The starting design is a 63-residue minibinder with three helices, set against the C-terminal ligand-binding domain of a TetR/AcrR family transcriptional regulator from Actinomycetes. Every structure and every effect on binding described here is computed, not measured.

Target sequence: MNRDPEFGRLIRERVHGAGPATIRMLLQRAVERGEVDRSTLDSRRAMVAIDLLRNEFLMFGTPIDDAVIIDIVDQVYLPLVLRPDRAR

Starting binder sequence: MFSEESREAFRSGVRFQSLIERIARAVEAGDEEELEAALEDFRKARGLPDVDAAERFLRRYLA

Here is the predicted structure of the unmutated complex.
């Protein structure tokens, strides 16, 4: 009984169309802390982590190794979206 | 350059999204065994008691 048809429909409609609400929330919090420029929220850069994650799924399947997730965040996404630290 | 707290929060957020994406791909493929595995991993990561709880969480999160 656990997999009713409405669950599958909700997943199909919302995951790929709604975008990454959790990651956007994290960016918004970082903007409030002065770590990310507000302009980033509406830029291509905001999408990069999700784009890379989805590319991993397309090219290499599931599940994605945690080391890959850490590399995406640490080596690509954060350097791309975080403001350089400034003594200001 | 940036706080360790921020780094860990982004790691956790992307990790959470990867679990969501795995579930979505299993649904798209019609792969019942993969869907069950993906929901079980989601359940474990979120500390939920069973797969039904994971489904209820996802319904609210995605609504």
């Amino acid at each position: 009984m656990n997999r009713d048809p409405e669950f599958g429909r909700l997943i199909r409609e919302r995951v790929h169309g709604a975008g990454p609400a959790t990651i956007r929330m994290l960016l918004q919090r970082a903007v409030e802390r002065g770590e990310v420029d507000r302009s980033t929220l509406d830029s291509r850069r905001a999408m990069v982590a999700i784009d890379l994650l989805r590319n991993e799924f397309l090219m290499f399947g599931t599940p994605i190794d945690d080391a890959v997730i850490i590399d995406i965040v640490d080596q690509v996404y954060l350097p791309l979206v975080l403001r350089p630290d400034r003594a200001r | 350059m940036f706080s360790e707290e921020s780094r860990e929060a982004f790691r956790s957020g992307v990790r959470f999204q990867s679990l969501i994406e795995r579930i979505a791909r299993a649904v798209e493929a019609g792969d019942e065994e993969e869907l069950e595995a993906a929901l079980e991993d989601f359940r474990k990561a979120r500390g939920l008691p069973d797969v039904d709880a994971a489904e209820r969480f996802l319904r609210r999160y995605l609504a």

The binder's long first helix supplies most of the interface. Its Phe10 sits among target Leu26, Leu27, Tyr77 and Leu78, and its Val14 covers a neighbouring hydrophobic patch. Salt bridges run alongside, from binder Arg7 and Arg11 to target Asp74, from binder Arg15 to target Asp66, and from binder Glu21 to target Arg54. The second and third helices mainly meet the target's N-terminal stretch, where binder Glu55, Leu58 and Arg59 gather around target Phe7.

Variant 1, Gln17Leu + Glu55Lys, is predicted to be advantageous. Binder Gln17 lies against target Ile50 and Leu53, whereas the leucine rests on target Gly19, Thr22 and Ile23, largely nonpolar surroundings that plausibly suit it better than an amide. Binder position 55 stays on target Phe7 but switches its salt bridge from target Arg3 to Asp4. Either substitution could account for the gain, and both are carried forward as the working design.

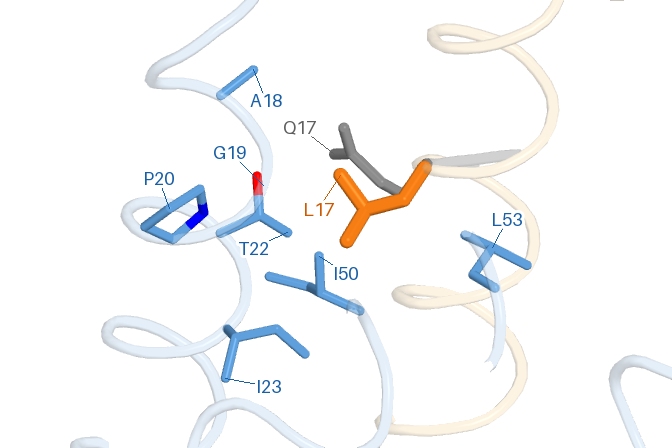
Gln17Leu near target Gly19, Thr22, Ile23, Ile50 and Leu53, with the old side chain gray, the new one orange and target residues blue. Dashes in these pictures mark polar contacts in a single prediction; a bond that most other predictions lack is treated as absent in the text.

Variant 2, Glu4Gly + Phe10Trp, leaves predicted binding about the same. Binder position 4 has no lasting contact with the target in either form. The tryptophan meets the same target residues as the phenylalanine (Leu26, Leu27, Ala30, Tyr77 and Leu78), so the pocket appears to have room for a larger ring. The working design is unchanged.

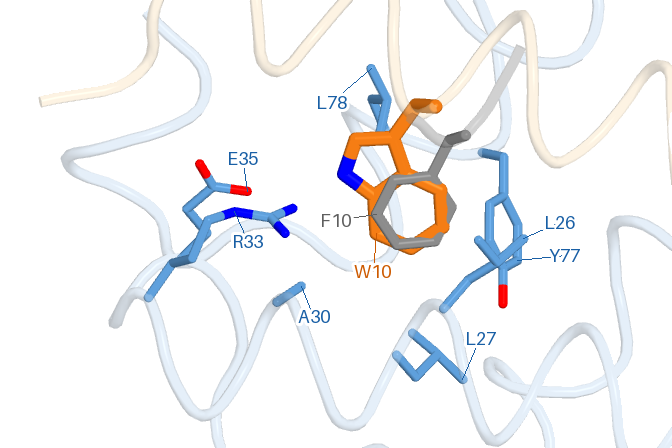
Phe10Trp among target Leu26, Leu27, Ala30, Tyr77 and Leu78.

Variant 3, Glu5Arg + Lys55Glu, is expected to hurt. Binder position 5 only grazes target Arg33 before and after. The restored Glu55 lies against target Arg3 and Phe7 but cannot form the lysine's salt bridge to target Asp4. That loss is the likelier cause, although the charge reversal at position 5 may contribute.

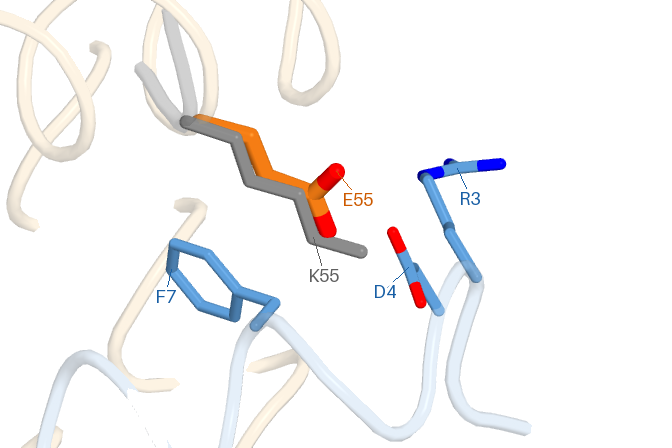
Lys55Glu beside target Arg3, Asp4 and Phe7.

With variant 4, Arg11Phe + Gly13Phe, predicted binding is weaker. Binder Phe11 touches target Ile69 and Ile70 but gives up the arginine's salt bridge to target Asp74. Binder Phe13 spreads over target Gly19, Thr22, Ile23 and Leu26, while binder Leu17 loses its hold on target Thr22 and Ile23. The new ring may simply compete for surface that is already covered, and its effect cannot be separated from the missing charge pair.

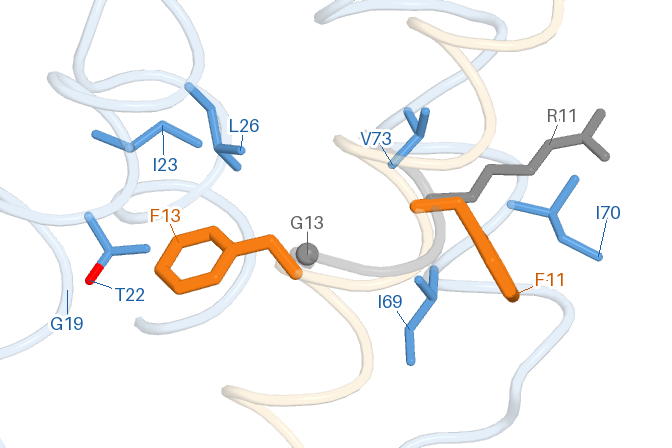
Arg11Phe and Gly13Phe with target Gly19, Thr22, Ile23, Leu26, Ile69 and Ile70.

Variant 5, Lys55Arg + Arg59Glu, is predicted to be damaging. Binder Arg55 keeps the positive charge and the contact with target Phe7, yet forms no salt bridge to target Asp4. Binder Glu59 still touches target Leu10 but brings a negative charge close to that aspartate. Lost attraction and added repulsion may both count.

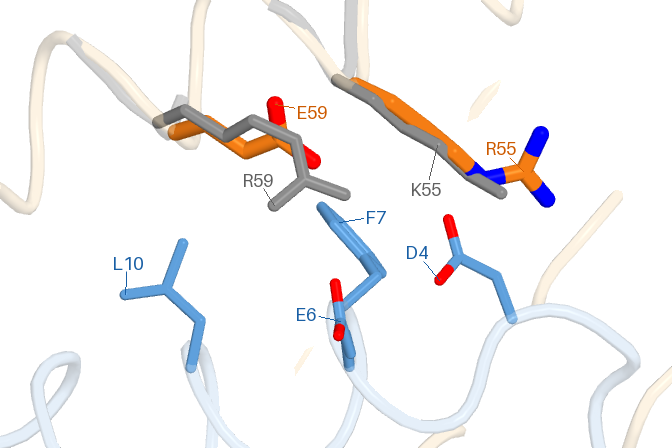
Lys55Arg and Arg59Glu near target Asp4, Glu6, Phe7 and Leu10.

Variant 6, Lys55Arg + Leu62Ala, gives weaker predicted binding. Binder Arg55 again misses target Asp4 and now hardly reaches target Phe7. Binder Ala62 retains the leucine's contacts with target Leu10 and Arg14, including a backbone hydrogen bond to the latter. The contacts point more toward position 55, though alanine also offers less surface to bury.

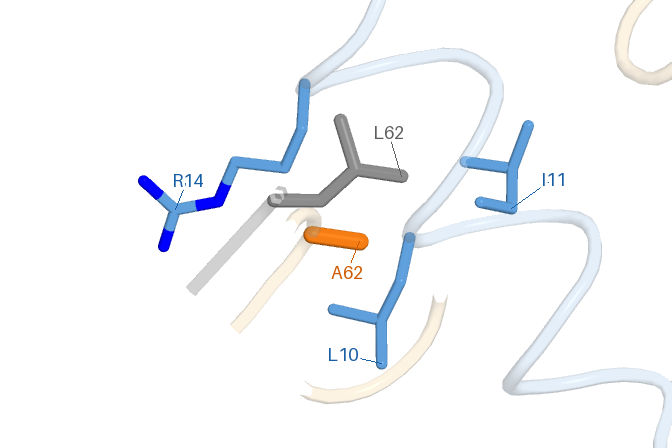
Leu62Ala near target Leu10, Ile11 and Arg14, with the old binder laid onto the new pose.

In variant 7, Ile20Met + Lys55Leu is expected to hurt. Binder Met20 settles against target Val15, which the isoleucine only brushes. Binder Leu55 stays on target Phe7 but has no charge to offer target Asp4. Glutamate, arginine and leucine at position 55 all lack this salt bridge and all appear in poorer variants, which suggests that it matters, even though each comes with another substitution.

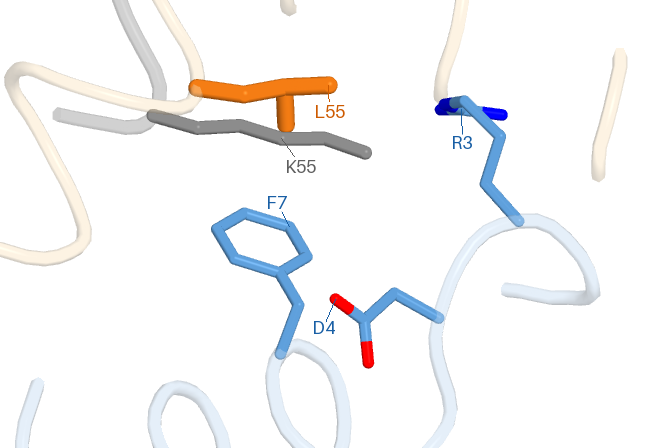
Lys55Leu beside target Arg3, Asp4 and Phe7.

For variant 8, Phe16Tyr + Leu58Glu, predicted binding is much weaker. Binder position 16 trades a glancing contact with target Thr22 for one with target Arg14. Binder Leu58 lies on target Phe7, whereas the glutamate leaves that ring and sits against target Ile11. A carboxylate is costly to strip of water on a hydrophobic surface, making it the more probable source of the large drop.

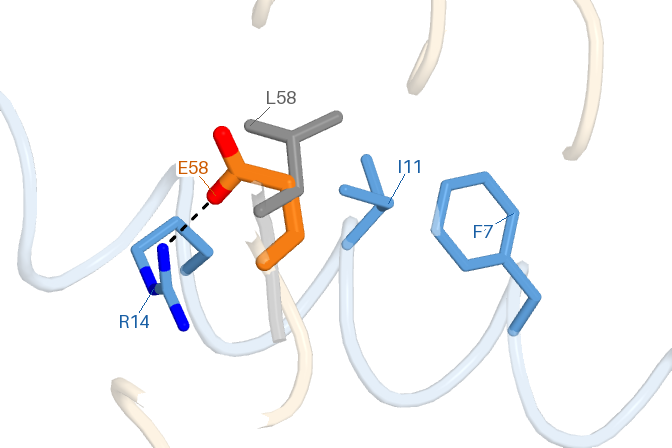
Leu58Glu with target Phe7, Ile11 and Arg14.

Variant 9, Met1Phe + Leu62Phe, is predicted to be damaging. Binder position 1 remains at the fringe, near target Asp85. Binder Phe62 keeps target Leu10 and Arg14 and adds target Ile11, Val15 and Ala18, while binder Glu32 loses contacts at the target's N-terminus. The bulkier ring may shift the fit, but the contacts give no clear explanation.

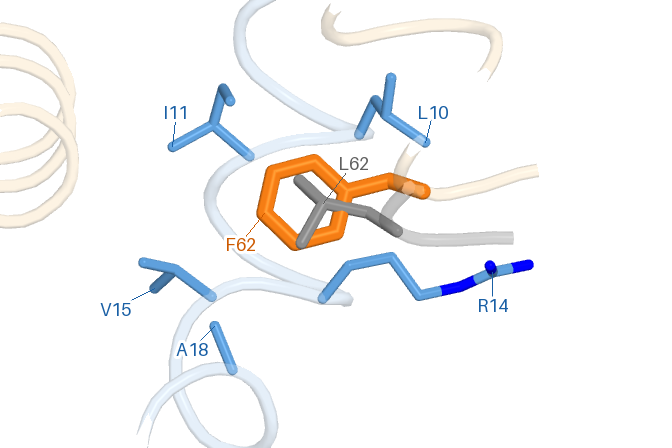
Leu62Phe among target Leu10, Ile11, Arg14, Val15 and Ala18.

Variant 10, Arg15Val + Gly30Glu, is predicted to be tolerated, with no real change. Binder Val15 still touches target Ile69 but drops the salt bridge to target Asp66, and binder position 30 stays in marginal contact with target Met1. This particular charge pair therefore seems dispensable. Variant 1 remains the working design.

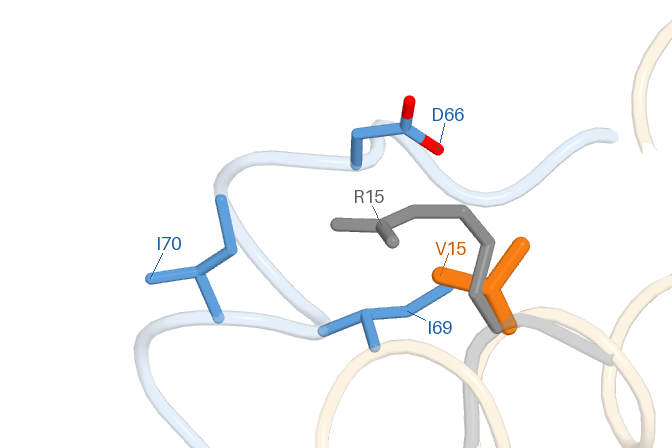
Arg15Val near target Asp66, Ile69 and Ile70.

With variant 11, Phe10Trp + Ser18Ala, predicted binding is stronger. Binder Trp10 keeps the phenylalanine's pocket contacts and adds a hydrogen bond to target Glu35, which an indole NH can donate and a phenyl ring cannot. Binder Ala18 rests on target Leu53 as the serine does, without a hydroxyl beside that nonpolar side chain. Since tryptophan brings no gain in variant 2, the alanine or the combination may be responsible. Both substitutions join the working design.

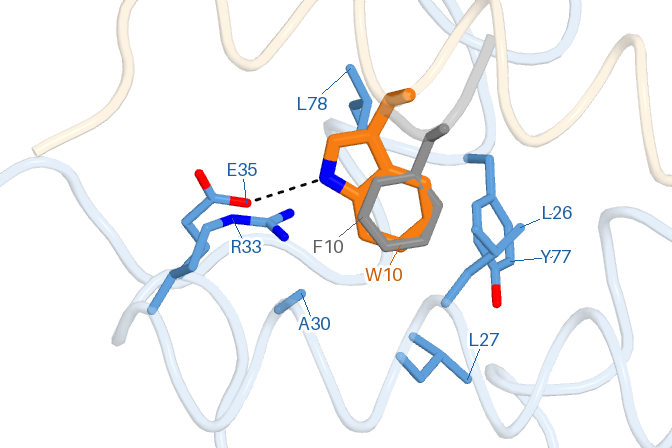
Phe10Trp with target Leu26, Leu27, Ala30, Glu35, Tyr77 and Leu78.

Variant 12, Ala18Ser + Arg22Trp, is expected to hurt relative to this new working design. Binder Ser18 still meets target Leu53. Binder Trp22 keeps the arginine's contacts with target Phe57, Thr62 and Pro63 and adds a hydrogen bond to that threonine, while binder Trp10 loses its bond to target Glu35. The result fits a preference against a hydroxyl at position 18, but the bulk at position 22 could equally be to blame.

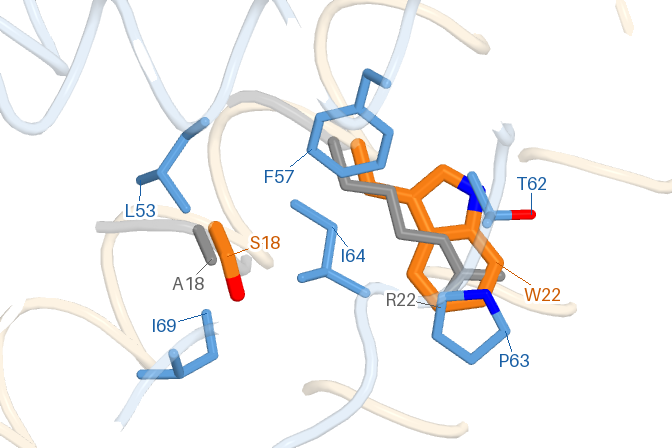
Ala18Ser and Arg22Trp near target Leu53, Phe57, Thr62 and Pro63.

Variant 13, Glu4Gly + Tyr61Thr, weakens predicted binding. Binder Tyr61 hydrogen-bonds to target Thr22, and the much shorter threonine makes no stable contact at all. Binder position 4 is away from the interface, and its glycine is tolerated in variant 2, so losing the tyrosine's reach is the likelier cause.

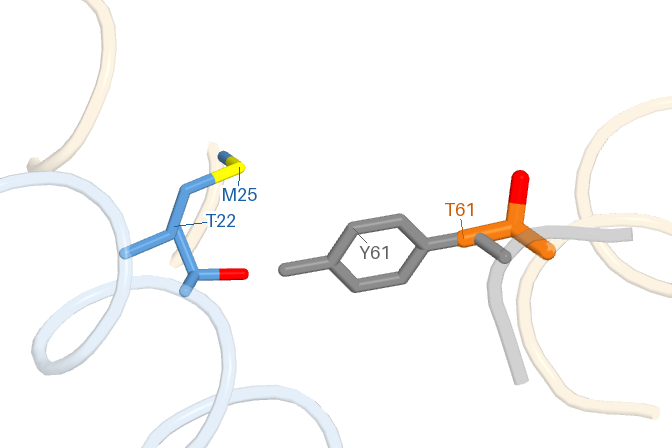
Tyr61Thr near target Thr22 and Met25.

Variant 14, Ala18Leu + Arg25Asp, is predicted to be severely damaging. Binder Leu18 extends beyond target Leu53 to Ile64 and Ile69, while binder Asp25 largely loses the arginine's packing against target Phe57. Farther along the helix, binder Arg7 loses its salt bridge to target Asp74. The leucine may wedge the helix out of position, and the short aspartate is probably a poor partner for an aromatic ring.

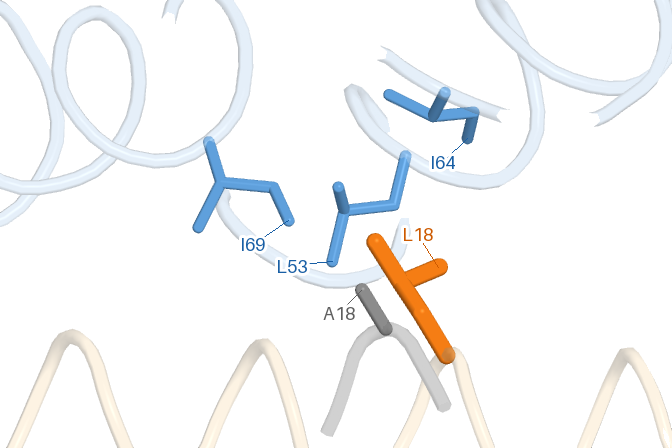
Ala18Leu with target Leu53, Ile64 and Ile69.

In variant 15, Leu17Phe + Arg22Ile makes predicted binding far weaker. Binder Phe17 keeps target Gly19, Ile50 and Leu53 and gains Arg54, but abandons target Thr22 and Ile23. Binder Ile22 holds target Phe57 and Thr62 and loses Pro63. One reading is that a rigid ring cannot span the site between the target's helices as the branched leucine does.

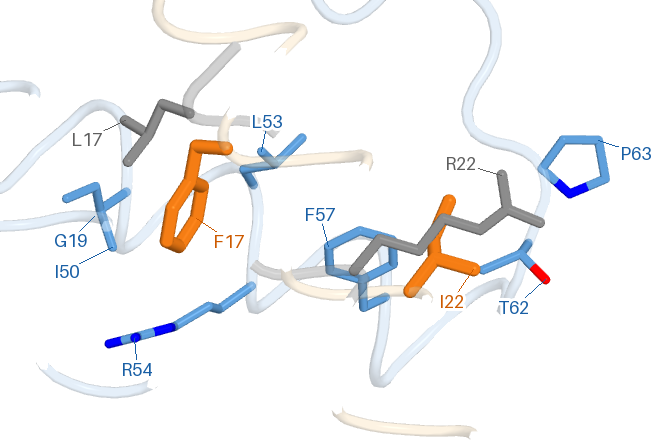
Leu17Phe and Arg22Ile with target Gly19, Ile50, Leu53, Arg54, Phe57, Thr62 and Pro63.

Variant 16, Glu4Gly + Leu58Ile, is expected to be neutral. Binder position 4 is still out of contact, and binder Ile58 lies on target Phe7 as the leucine does, consistent with a need for hydrophobic character there. The hydrogen bond from binder Trp10 to target Glu35 disappears without evident cost, so it is unlikely to explain the gain in variant 11 alone. Neither substitution is kept.

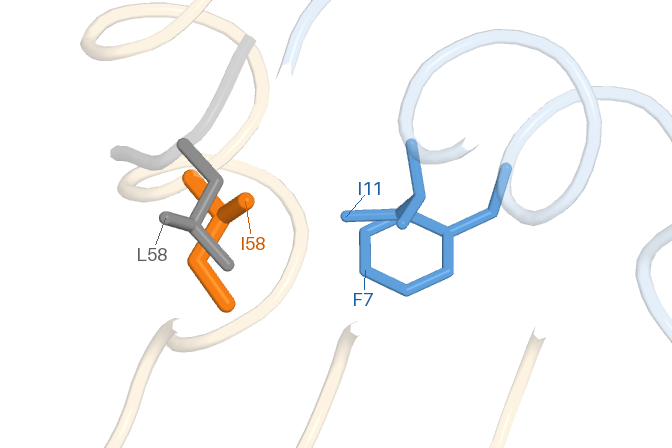
Leu58Ile beside target Phe7 and Ile11.

With variant 17, Ala18Gly + Glu28Arg, predicted binding is essentially unchanged. Binder Gly18 only skims target Leu53 and Phe57, and binder Arg28 gives up the glutamate's hydrogen bond to target His16. Neither original contact seems essential, and being small and free of polar groups may matter more at position 18 than packing does. The working design stays as it is.

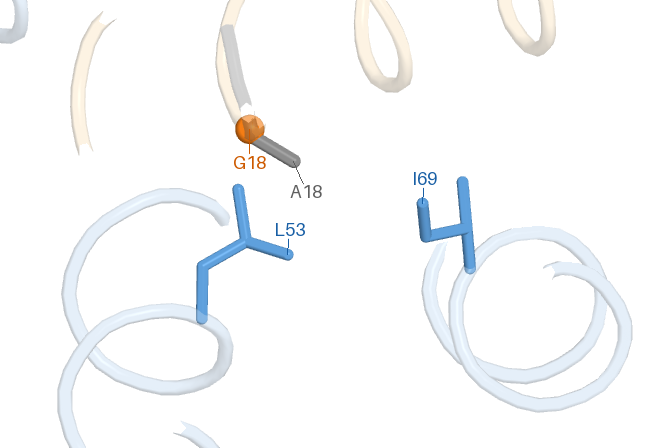
Ala18Gly near target Leu53 and Ile69.

Variant 18, Phe2Leu + Arg22Ile, is predicted to be tolerated but brings no gain. Binder Leu2 keeps target Glu35 and Leu82 while losing Leu78, and binder Ile22 again covers target Phe57 and Thr62 without Pro63. Because Arg22Ile does no apparent harm here, Leu17Phe becomes the main suspect for the large drop in variant 15.

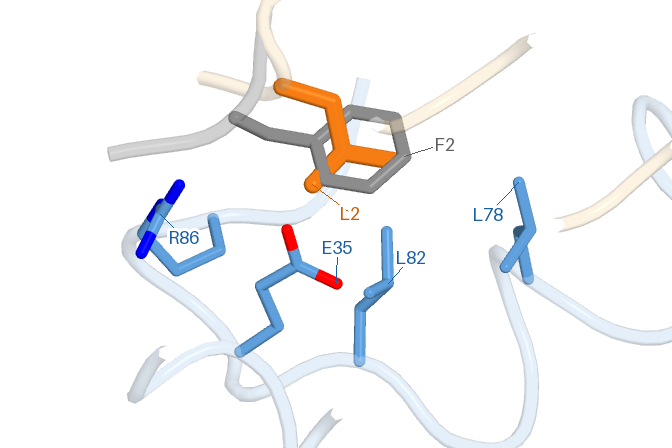
Phe2Leu near target Glu35, Leu78, Leu82 and Arg86.

The best design overall is variant 11, which carries Phe10Trp + Gln17Leu + Ser18Ala + Glu55Lys. Its predicted binding is much stronger than that of the starting design, and its interface is modelled with confidence.

Final binder sequence: MFSEESREAWRSGVRFLALIERIARAVEAGDEEELEAALEDFRKARGLPDVDAAKRFLRRYLA

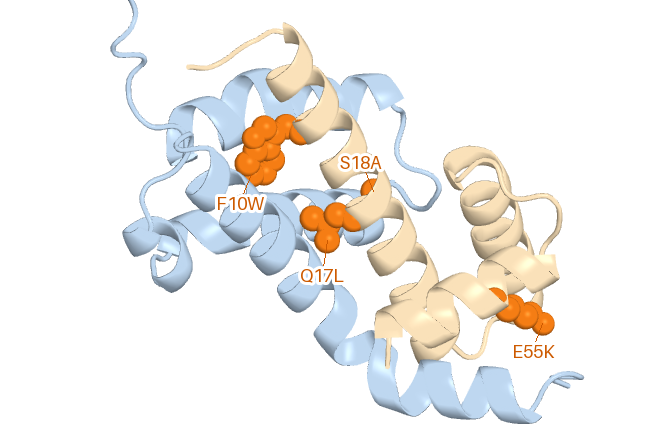
The whole final complex, with the target pale blue, the binder pale orange and the side chains that differ from the start as orange spheres.

Against this target, the predictions favor a first helix whose hydrophobic face is closely matched in size to the surface beneath it. Binder position 10 takes an aromatic ring, tryptophan in the best design, in the pocket lined by target Leu26, Leu27, Tyr77 and Leu78. Position 17 suits a leucine spanning target Ile23, Ile50 and Leu53, and position 18 suits alanine or glycine beside target Leu53. The favored designs also keep binder Arg7 and Arg11 paired with target Asp74, and binder Arg25 against target Phe57.

On the binder's third helix, the predictions favor a lysine at 55 that reaches target Asp4, leucine or isoleucine at 58 on target Phe7, arginine at 59, a tyrosine at 61 that reaches target Thr22, and leucine at 62. Binder positions 2, 4, 15, 28 and 30 look more forgiving, and position 22 accepts isoleucine.

Because the substitutions come in pairs, what to avoid is an inference. The predictions disfavor acidic side chains facing target Asp4, Phe7 or Phe57, shortening binder Tyr61, and extra bulk at binder positions 13, 17, 18 and 62, where a larger side chain can find new contacts while predicted binding still falls.